Scientist: The starting design is a 63-residue minibinder lying against a PAS domain-containing protein from Rhodospirillales.

Target: MVMAALEGIPDEVCTEVSFFCDYWQRLKGEAFLPSCATLDPLDFFVYLSRVFIAEGRTVDDLRIRLAGTTYRELYGFEITAKRIAELIPFEKRQDLLSSYARCLEEKKPVYEVSTMTWRERGSEVTYERILLPFGSAEQGVERILGFAQFYDSDGRKLFS

Starting binder: NEEIKIFMKDLILLLKDYVEFNYPEASPEEKKEIVKARAKILFDKYLKKKGLKYEGDYDEFFQ

How does it sit?

Colleague: The structures here are computed, so every effect on binding is a prediction, not a measurement. On the binder's first helix, F7, L11, L14 and L15 cover a nonpolar patch including target P41, F45, L48 and L66, while binder D17 forms salt bridges with target R65 and R143. The second helix meets target D40, L42, F45 and V46.

Scientist: On the first helix, L14 touches target P41, L48, V51 and L66, and F21 touches target C36 and A37. Does L14A/F21R improve binding?

Colleague: No, a regression is predicted. Alanine keeps only target P41. Arginine hydrogen-bonds to the target backbone at C36 and L39 but lies near target R143. Lost packing or charge repulsion could be responsible.

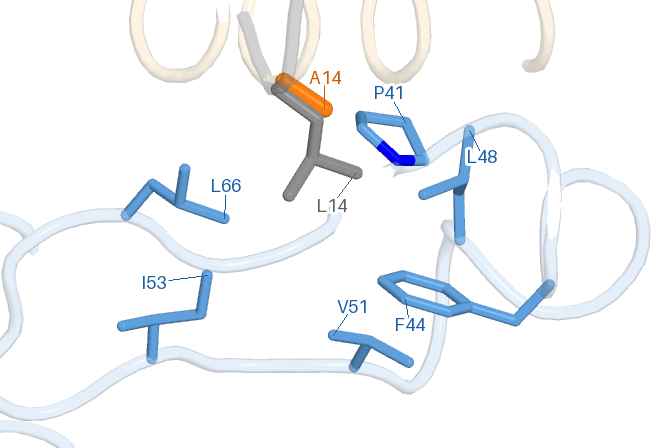
L14A by target P41, L48 and L66, with the old side chain gray, the new orange and target residues blue. These views use one predicted model apiece and draw its polar contacts as dashes; a bond that most other predictions lack is treated as absent in the text.

Scientist: Binder E3 has no lasting contact, while second-helix K45 and Y46 graze target F45. Is E3R/K45F/Y46W predicted to improve on the start?

Colleague: No, it is a step backward. Both new rings meet target F45, but binder L42 loses it, perhaps through crowding.

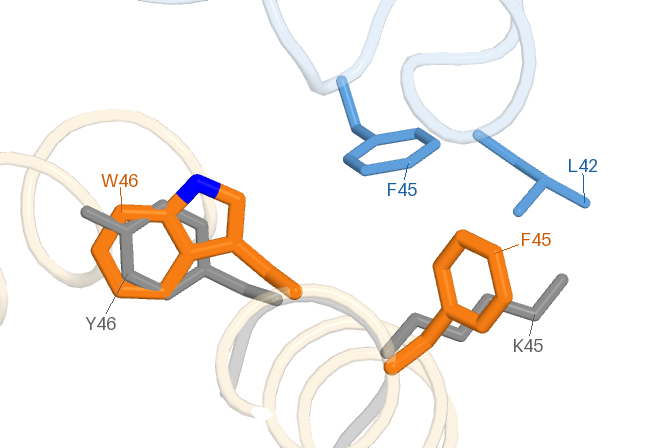
K45F and Y46W beside target L42 and F45.

Scientist: Binder L14 and L15 share target P41. Is L14W/L15H likely to strengthen binding?

Colleague: No, it probably weakens it. Tryptophan reaches further, to target F44, F52, I53 and L145, and histidine keeps target P41. A polar histidine may suit that proline poorly, though the two effects cannot be separated.

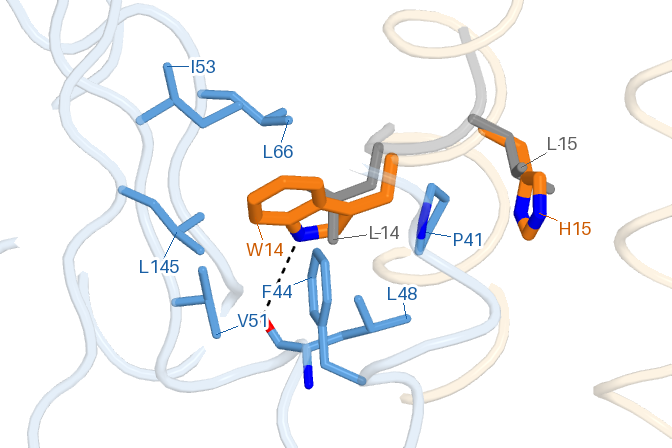
L14W and L15H with target P41, F44, I53 and L145.

Scientist: Binder F7 rests against target F45 and L48. Should F7M be considered a downgrade?

Colleague: Yes, a predicted downgrade. Methionine only brushes target L48 and loses F45, suggesting that a flexible chain cannot replace the ring's broad face.

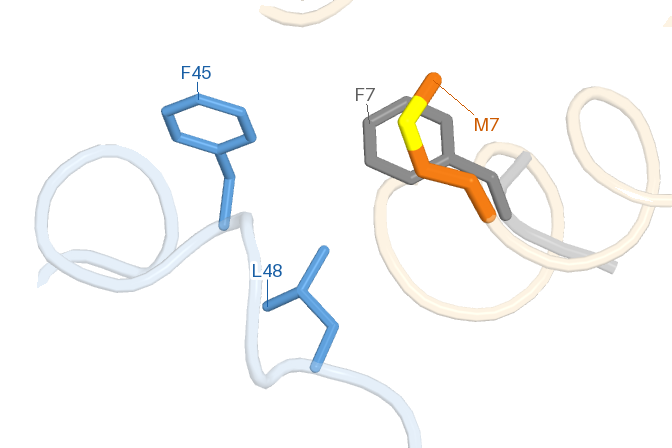
F7M beside target F45 and L48.

Scientist: Binder D17 pairs with target R65 and R143. How does D17L rank against the start?

Colleague: Far below it in predicted binding. Leucine touches both arginines, plus target I53 and L66, but cannot balance their charge. The lost salt bridges are the likely cost.

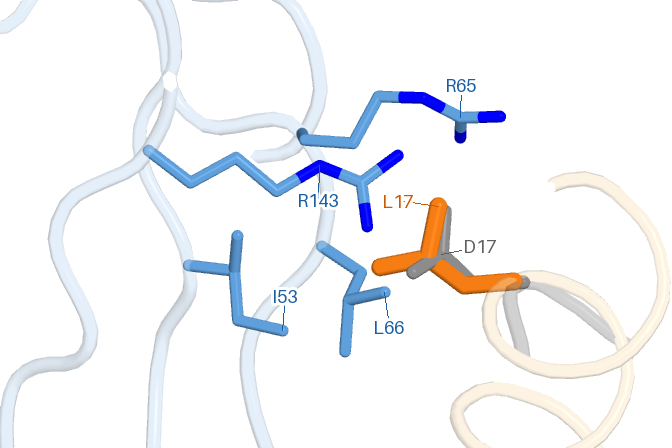
D17L among target I53, R65, L66 and R143.

Scientist: Binder Y18 lies against target D40 and P41. How does Y18F affect the bound state?

Colleague: Its modelled stability is about the same. Phenylalanine retains both contacts and adds target L39, so the hydroxyl seems dispensable. The start remains the best design so far.

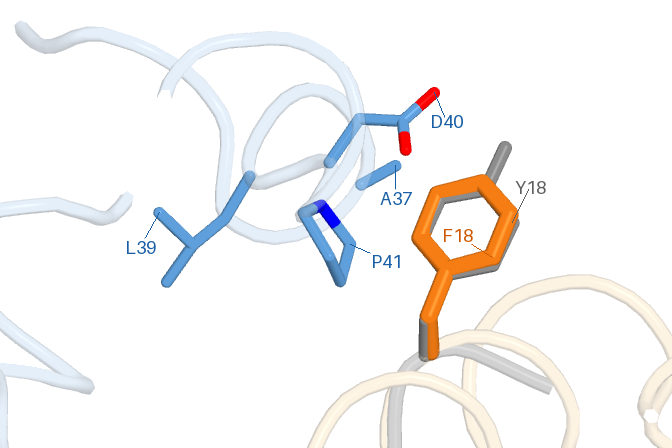
Y18F near target L39, D40 and P41.

Scientist: Binder I6 grazes target T69, and binder L42 meets the target's own L42 and F45. Is I6L/L42I an improvement?

Colleague: Yes, a predicted improvement, and both substitutions carry forward. Binder L6 settles against target T69, and binder I42 adds target P41. Moving the branch points probably improves the fit without changing the chemistry, though either substitution might supply the gain.

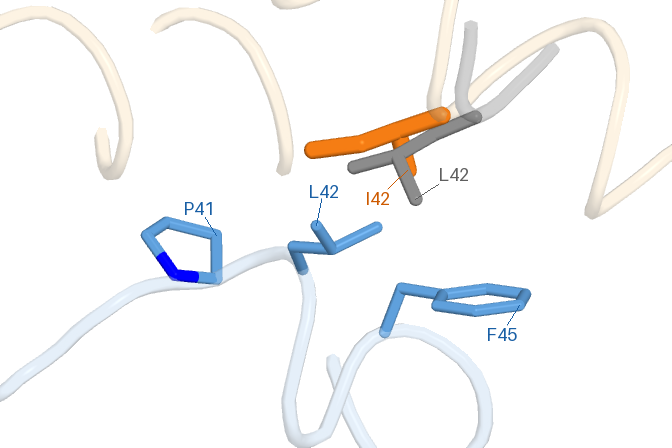
Binder L42I with target P41, L42 and F45.

Scientist: Second-helix K49 touches target V46. Is K49I predicted to beat the best design so far?

Colleague: Yes, and it is kept. Isoleucine meets target F45 instead, and that aromatic ring plausibly favors a compact nonpolar neighbor over a charged one.

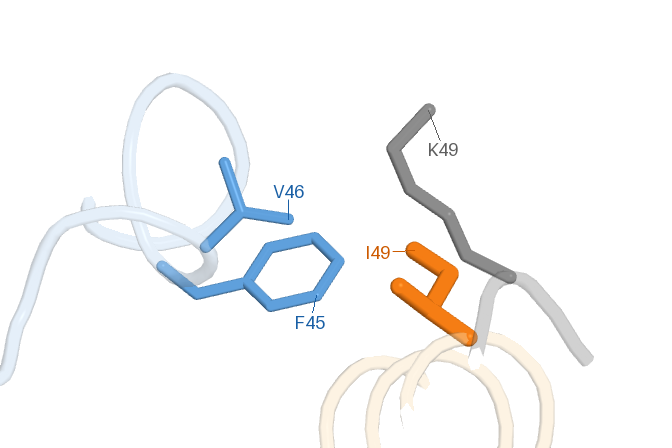
K49I beside target F45 and V46.

Scientist: Binder F7 contacts target F45 and L48, and binder K45 now contacts target L42 and F45. Is F7V/K45Y likely to strengthen binding?

Colleague: No, it probably weakens it. Valine hardly reaches target L48, and tyrosine keeps only target F45. Given F7M, losing the ring at position 7 is a likely contributor.

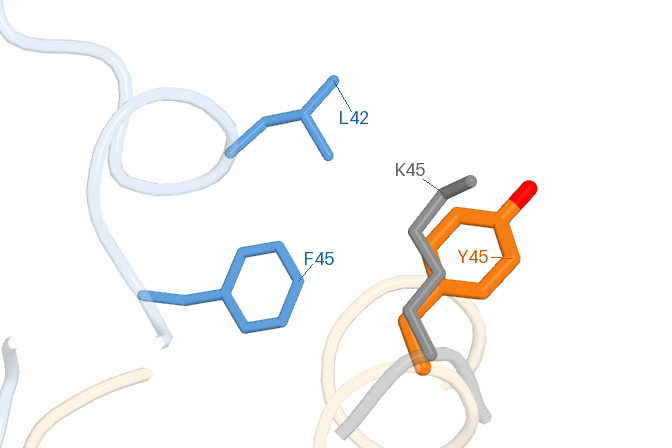
K45Y next to target L42 and F45.

Scientist: F7M/L15M replaces that same ring and a leucine touching target P41. Is it a downgrade?

Colleague: Yes, by prediction. Binder M15 keeps target P41, but binder M7 merely skims target L48. As with F7M alone, the missing aromatic contact probably matters.

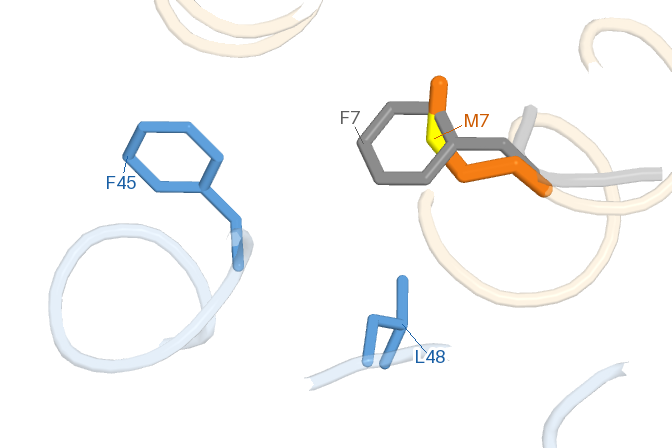
F7M with target F45 and L48.

Scientist: Second-helix E29 has no persistent target partner. Where does E29K rank?

Colleague: Level with the best design so far in predicted binding. Lysine finds no partner either, so the charge reversal is presumably too distant to matter.

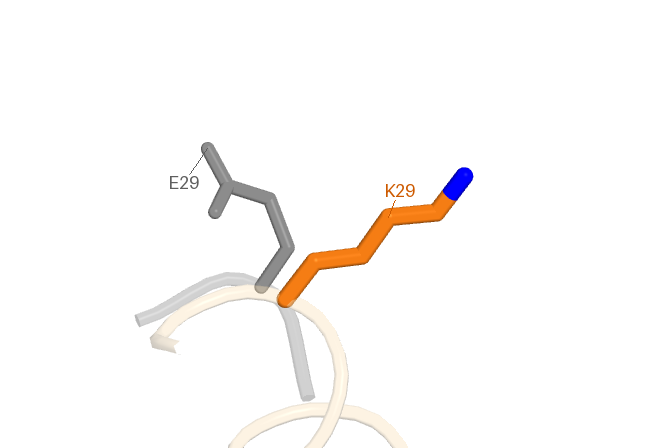
E29K, with no target residue near enough to draw.

Scientist: Binder L14 now touches target P41, F44, L48, I53 and L66. What does L14A alone do to the bound state?

Colleague: Its computed stability is essentially unaltered. Alanine keeps only target P41, but binder D10 regains hydrogen bonds to target T69, which may compensate. This casts suspicion on F21R in the earlier pair, although the background differs.

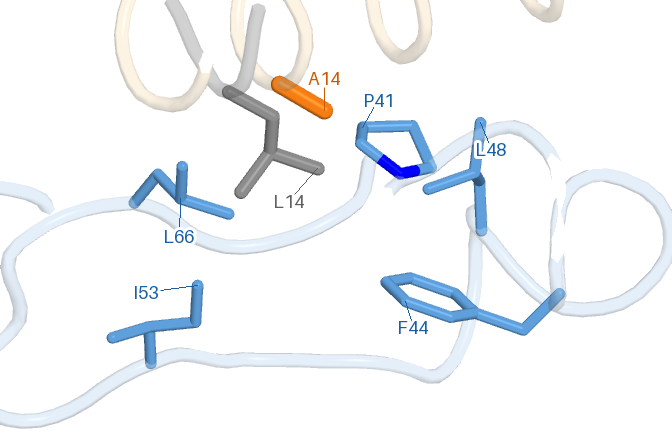
L14A among target P41, F44, L48, I53 and L66.

Scientist: In the best design so far, D10 lies against target L48 and L66. Does D10H improve binding?

Colleague: No, predicted binding is neither better nor worse. Histidine touches target L48 and G68 and hydrogen-bonds to the backbone of target A67, apparently an even trade.

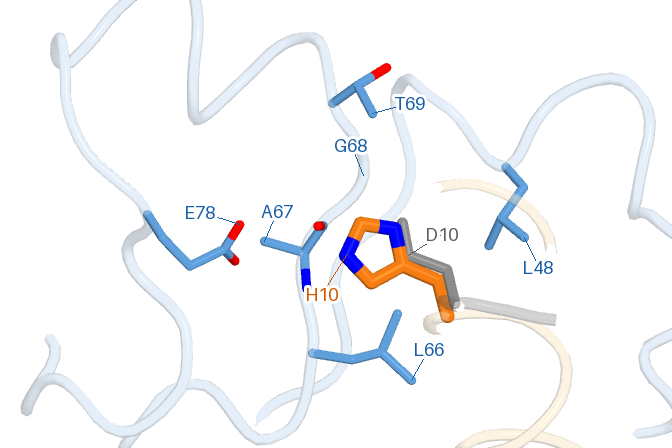
D10H near target L48, A67 and G68.

Scientist: Is D10L, at the same spot, predicted to be an improvement?

Colleague: No, roughly equal. Leucine contacts target L48, L66 and A67. Position 10 seems not to need its charge, unlike position 17, but the aspartate stays.

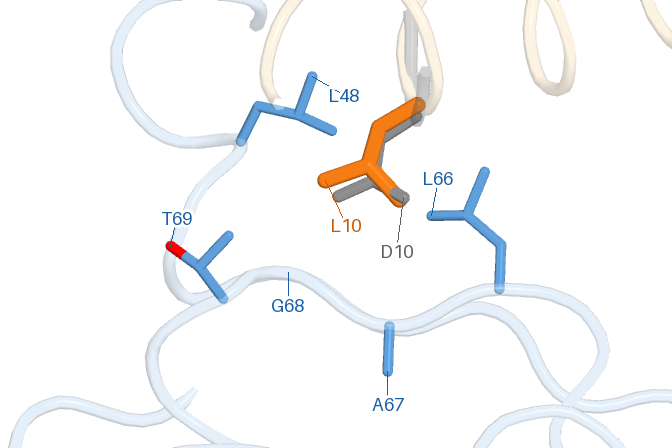
D10L near target L48, L66 and A67.

Scientist: Binder L6 rests on target T69. Is L6V likely to strengthen binding?

Colleague: No, it probably weakens it. The shorter valine scarcely reaches target T69, and binder L14 loses target F44 and I53. Reach appears to matter, even though binder D10 recovers its hydrogen bonds.

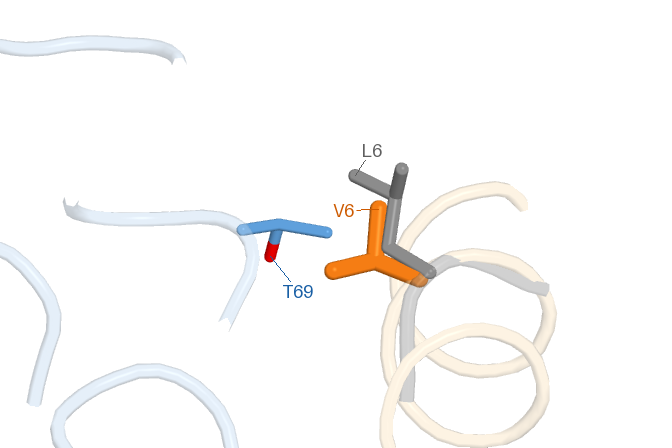
L6V by target T69, with the old binder laid onto the new pose.

Scientist: Besides that leucine, binder L11 brushes target P41 and L48, and binder L15 touches target P41. Is L6R/L11Y/L15F a downgrade?

Colleague: Yes, a large predicted one. Arginine keeps target T69 and both rings meet target P41, so their contacts do not explain it. Binder I42 loses target P41, which might reflect crowding.

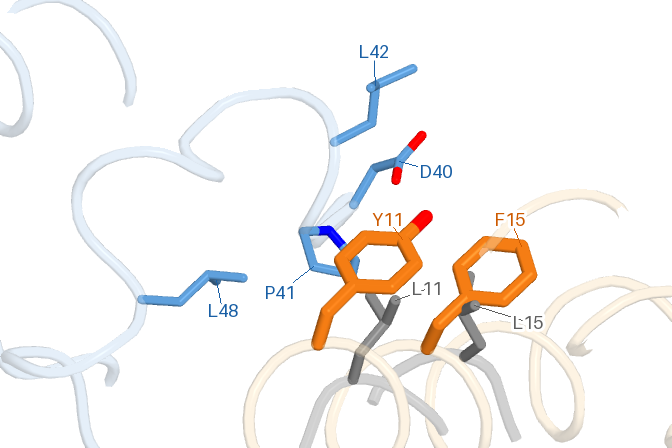
L11Y and L15F around target P41 and L48.

Scientist: Binder F7 covers target F45 and L48, and binder Y18 covers target D40 and P41. How does F7H/Y18E rank?

Colleague: Far below the best design so far, with a predicted pose too uncertain to read contacts from. Histidine may serve the nonpolar patch poorly, and glutamate could repel target D40.

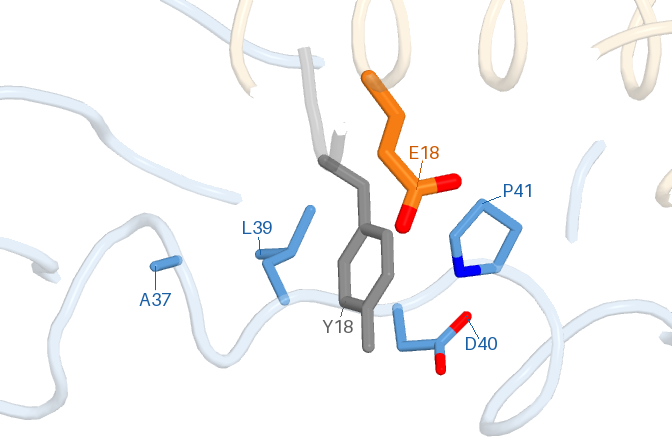
Y18E with target A37, L39, D40 and P41.

Scientist: Binder L14 faces the patch around target L48, and binder I42 touches target P41, L42 and F45. How does L14W/I42V affect the bound state?

Colleague: Its predicted stability hardly changes. Tryptophan adds target V51, F52 and L145, while valine loses target P41. The effects may cancel, or extra bulk at position 14 may simply bring little.

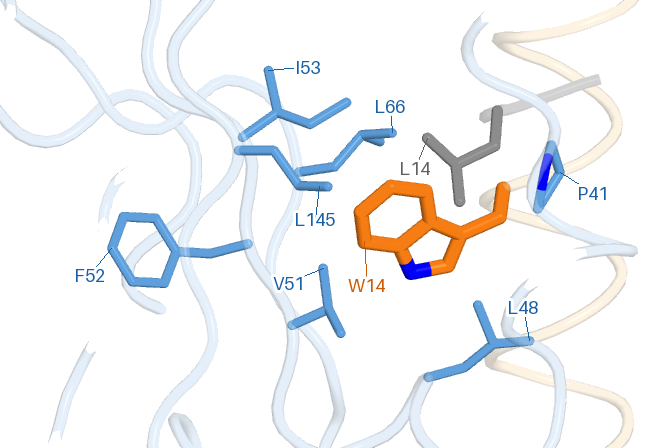
L14W among target L48, V51, F52 and L145.

Scientist: Along with that same L14, take binder F21, against target C36, A37 and R143, and binder Y46, against target F45. Does L14A/F21V/Y46W improve binding?

Colleague: Yes, an improvement is predicted, and all three are kept. Alanine touches target P41, valine keeps target C36 and A37 while leaving R143, and tryptophan lies against target F45. Since L14A alone is neutral, the gain plausibly involves F21V, Y46W or the combination. Neither is isolated, and Y46W also appears in an earlier losing variant.

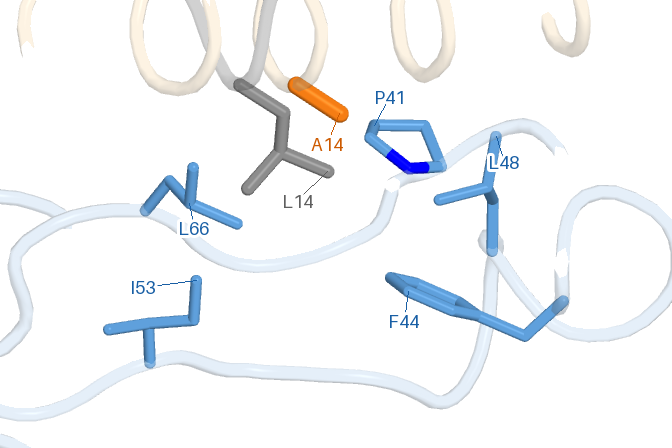
L14A with target P41, F44, L48, I53 and L66.

Scientist: Which design is best overall?

Colleague: The one carrying I6L/L14A/F21V/L42I/Y46W/K49I. It is predicted to bind far better than the start, with a confidently modelled interface.

Final binder: NEEIKLFMKDLILALKDYVEVNYPEASPEEKKEIVKARAKIIFDKWLKIKGLKYEGDYDEFFQ

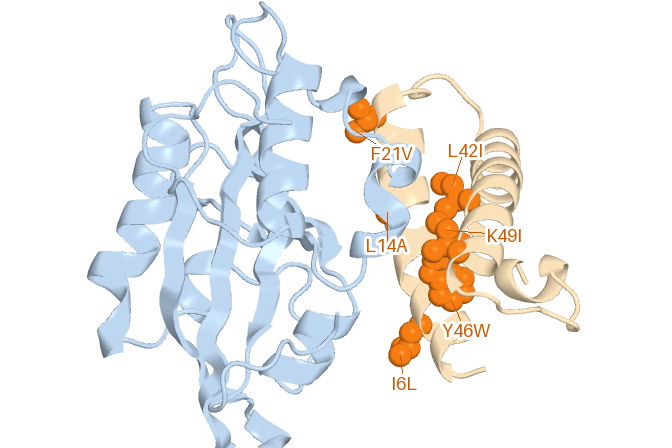
The whole final complex, target pale blue and binder pale orange, with side chains that differ from the start as orange spheres.

Scientist: What does this target want from a binder?

Colleague: The predictions favor nonpolar packing supported by charge pairing. The clearest preferences are binder D17, an acid facing target R65 and R143, and binder F7, an aromatic ring against target F45. They also favor a leucine at position 6 to reach target T69, and nonpolar side chains at 42, 46 and 49 around target F45, though of those three only I49 is shown to help alone. Position 18 accepts tyrosine or phenylalanine over target D40 and P41. Binder R38 keeps its salt bridge to target D40, but its contribution is untested.

Binder positions 10 and 14 are more tolerant, and more contacts there need not mean stronger predicted binding. The predictions argue against removing the charge at 17, replacing the phenylalanine at 7 or shortening the leucine at 6. With less certainty, because these come in combinations, they also disfavor arginine near target R143, glutamate near target D40, and bulky rings at binder positions 11 and 15.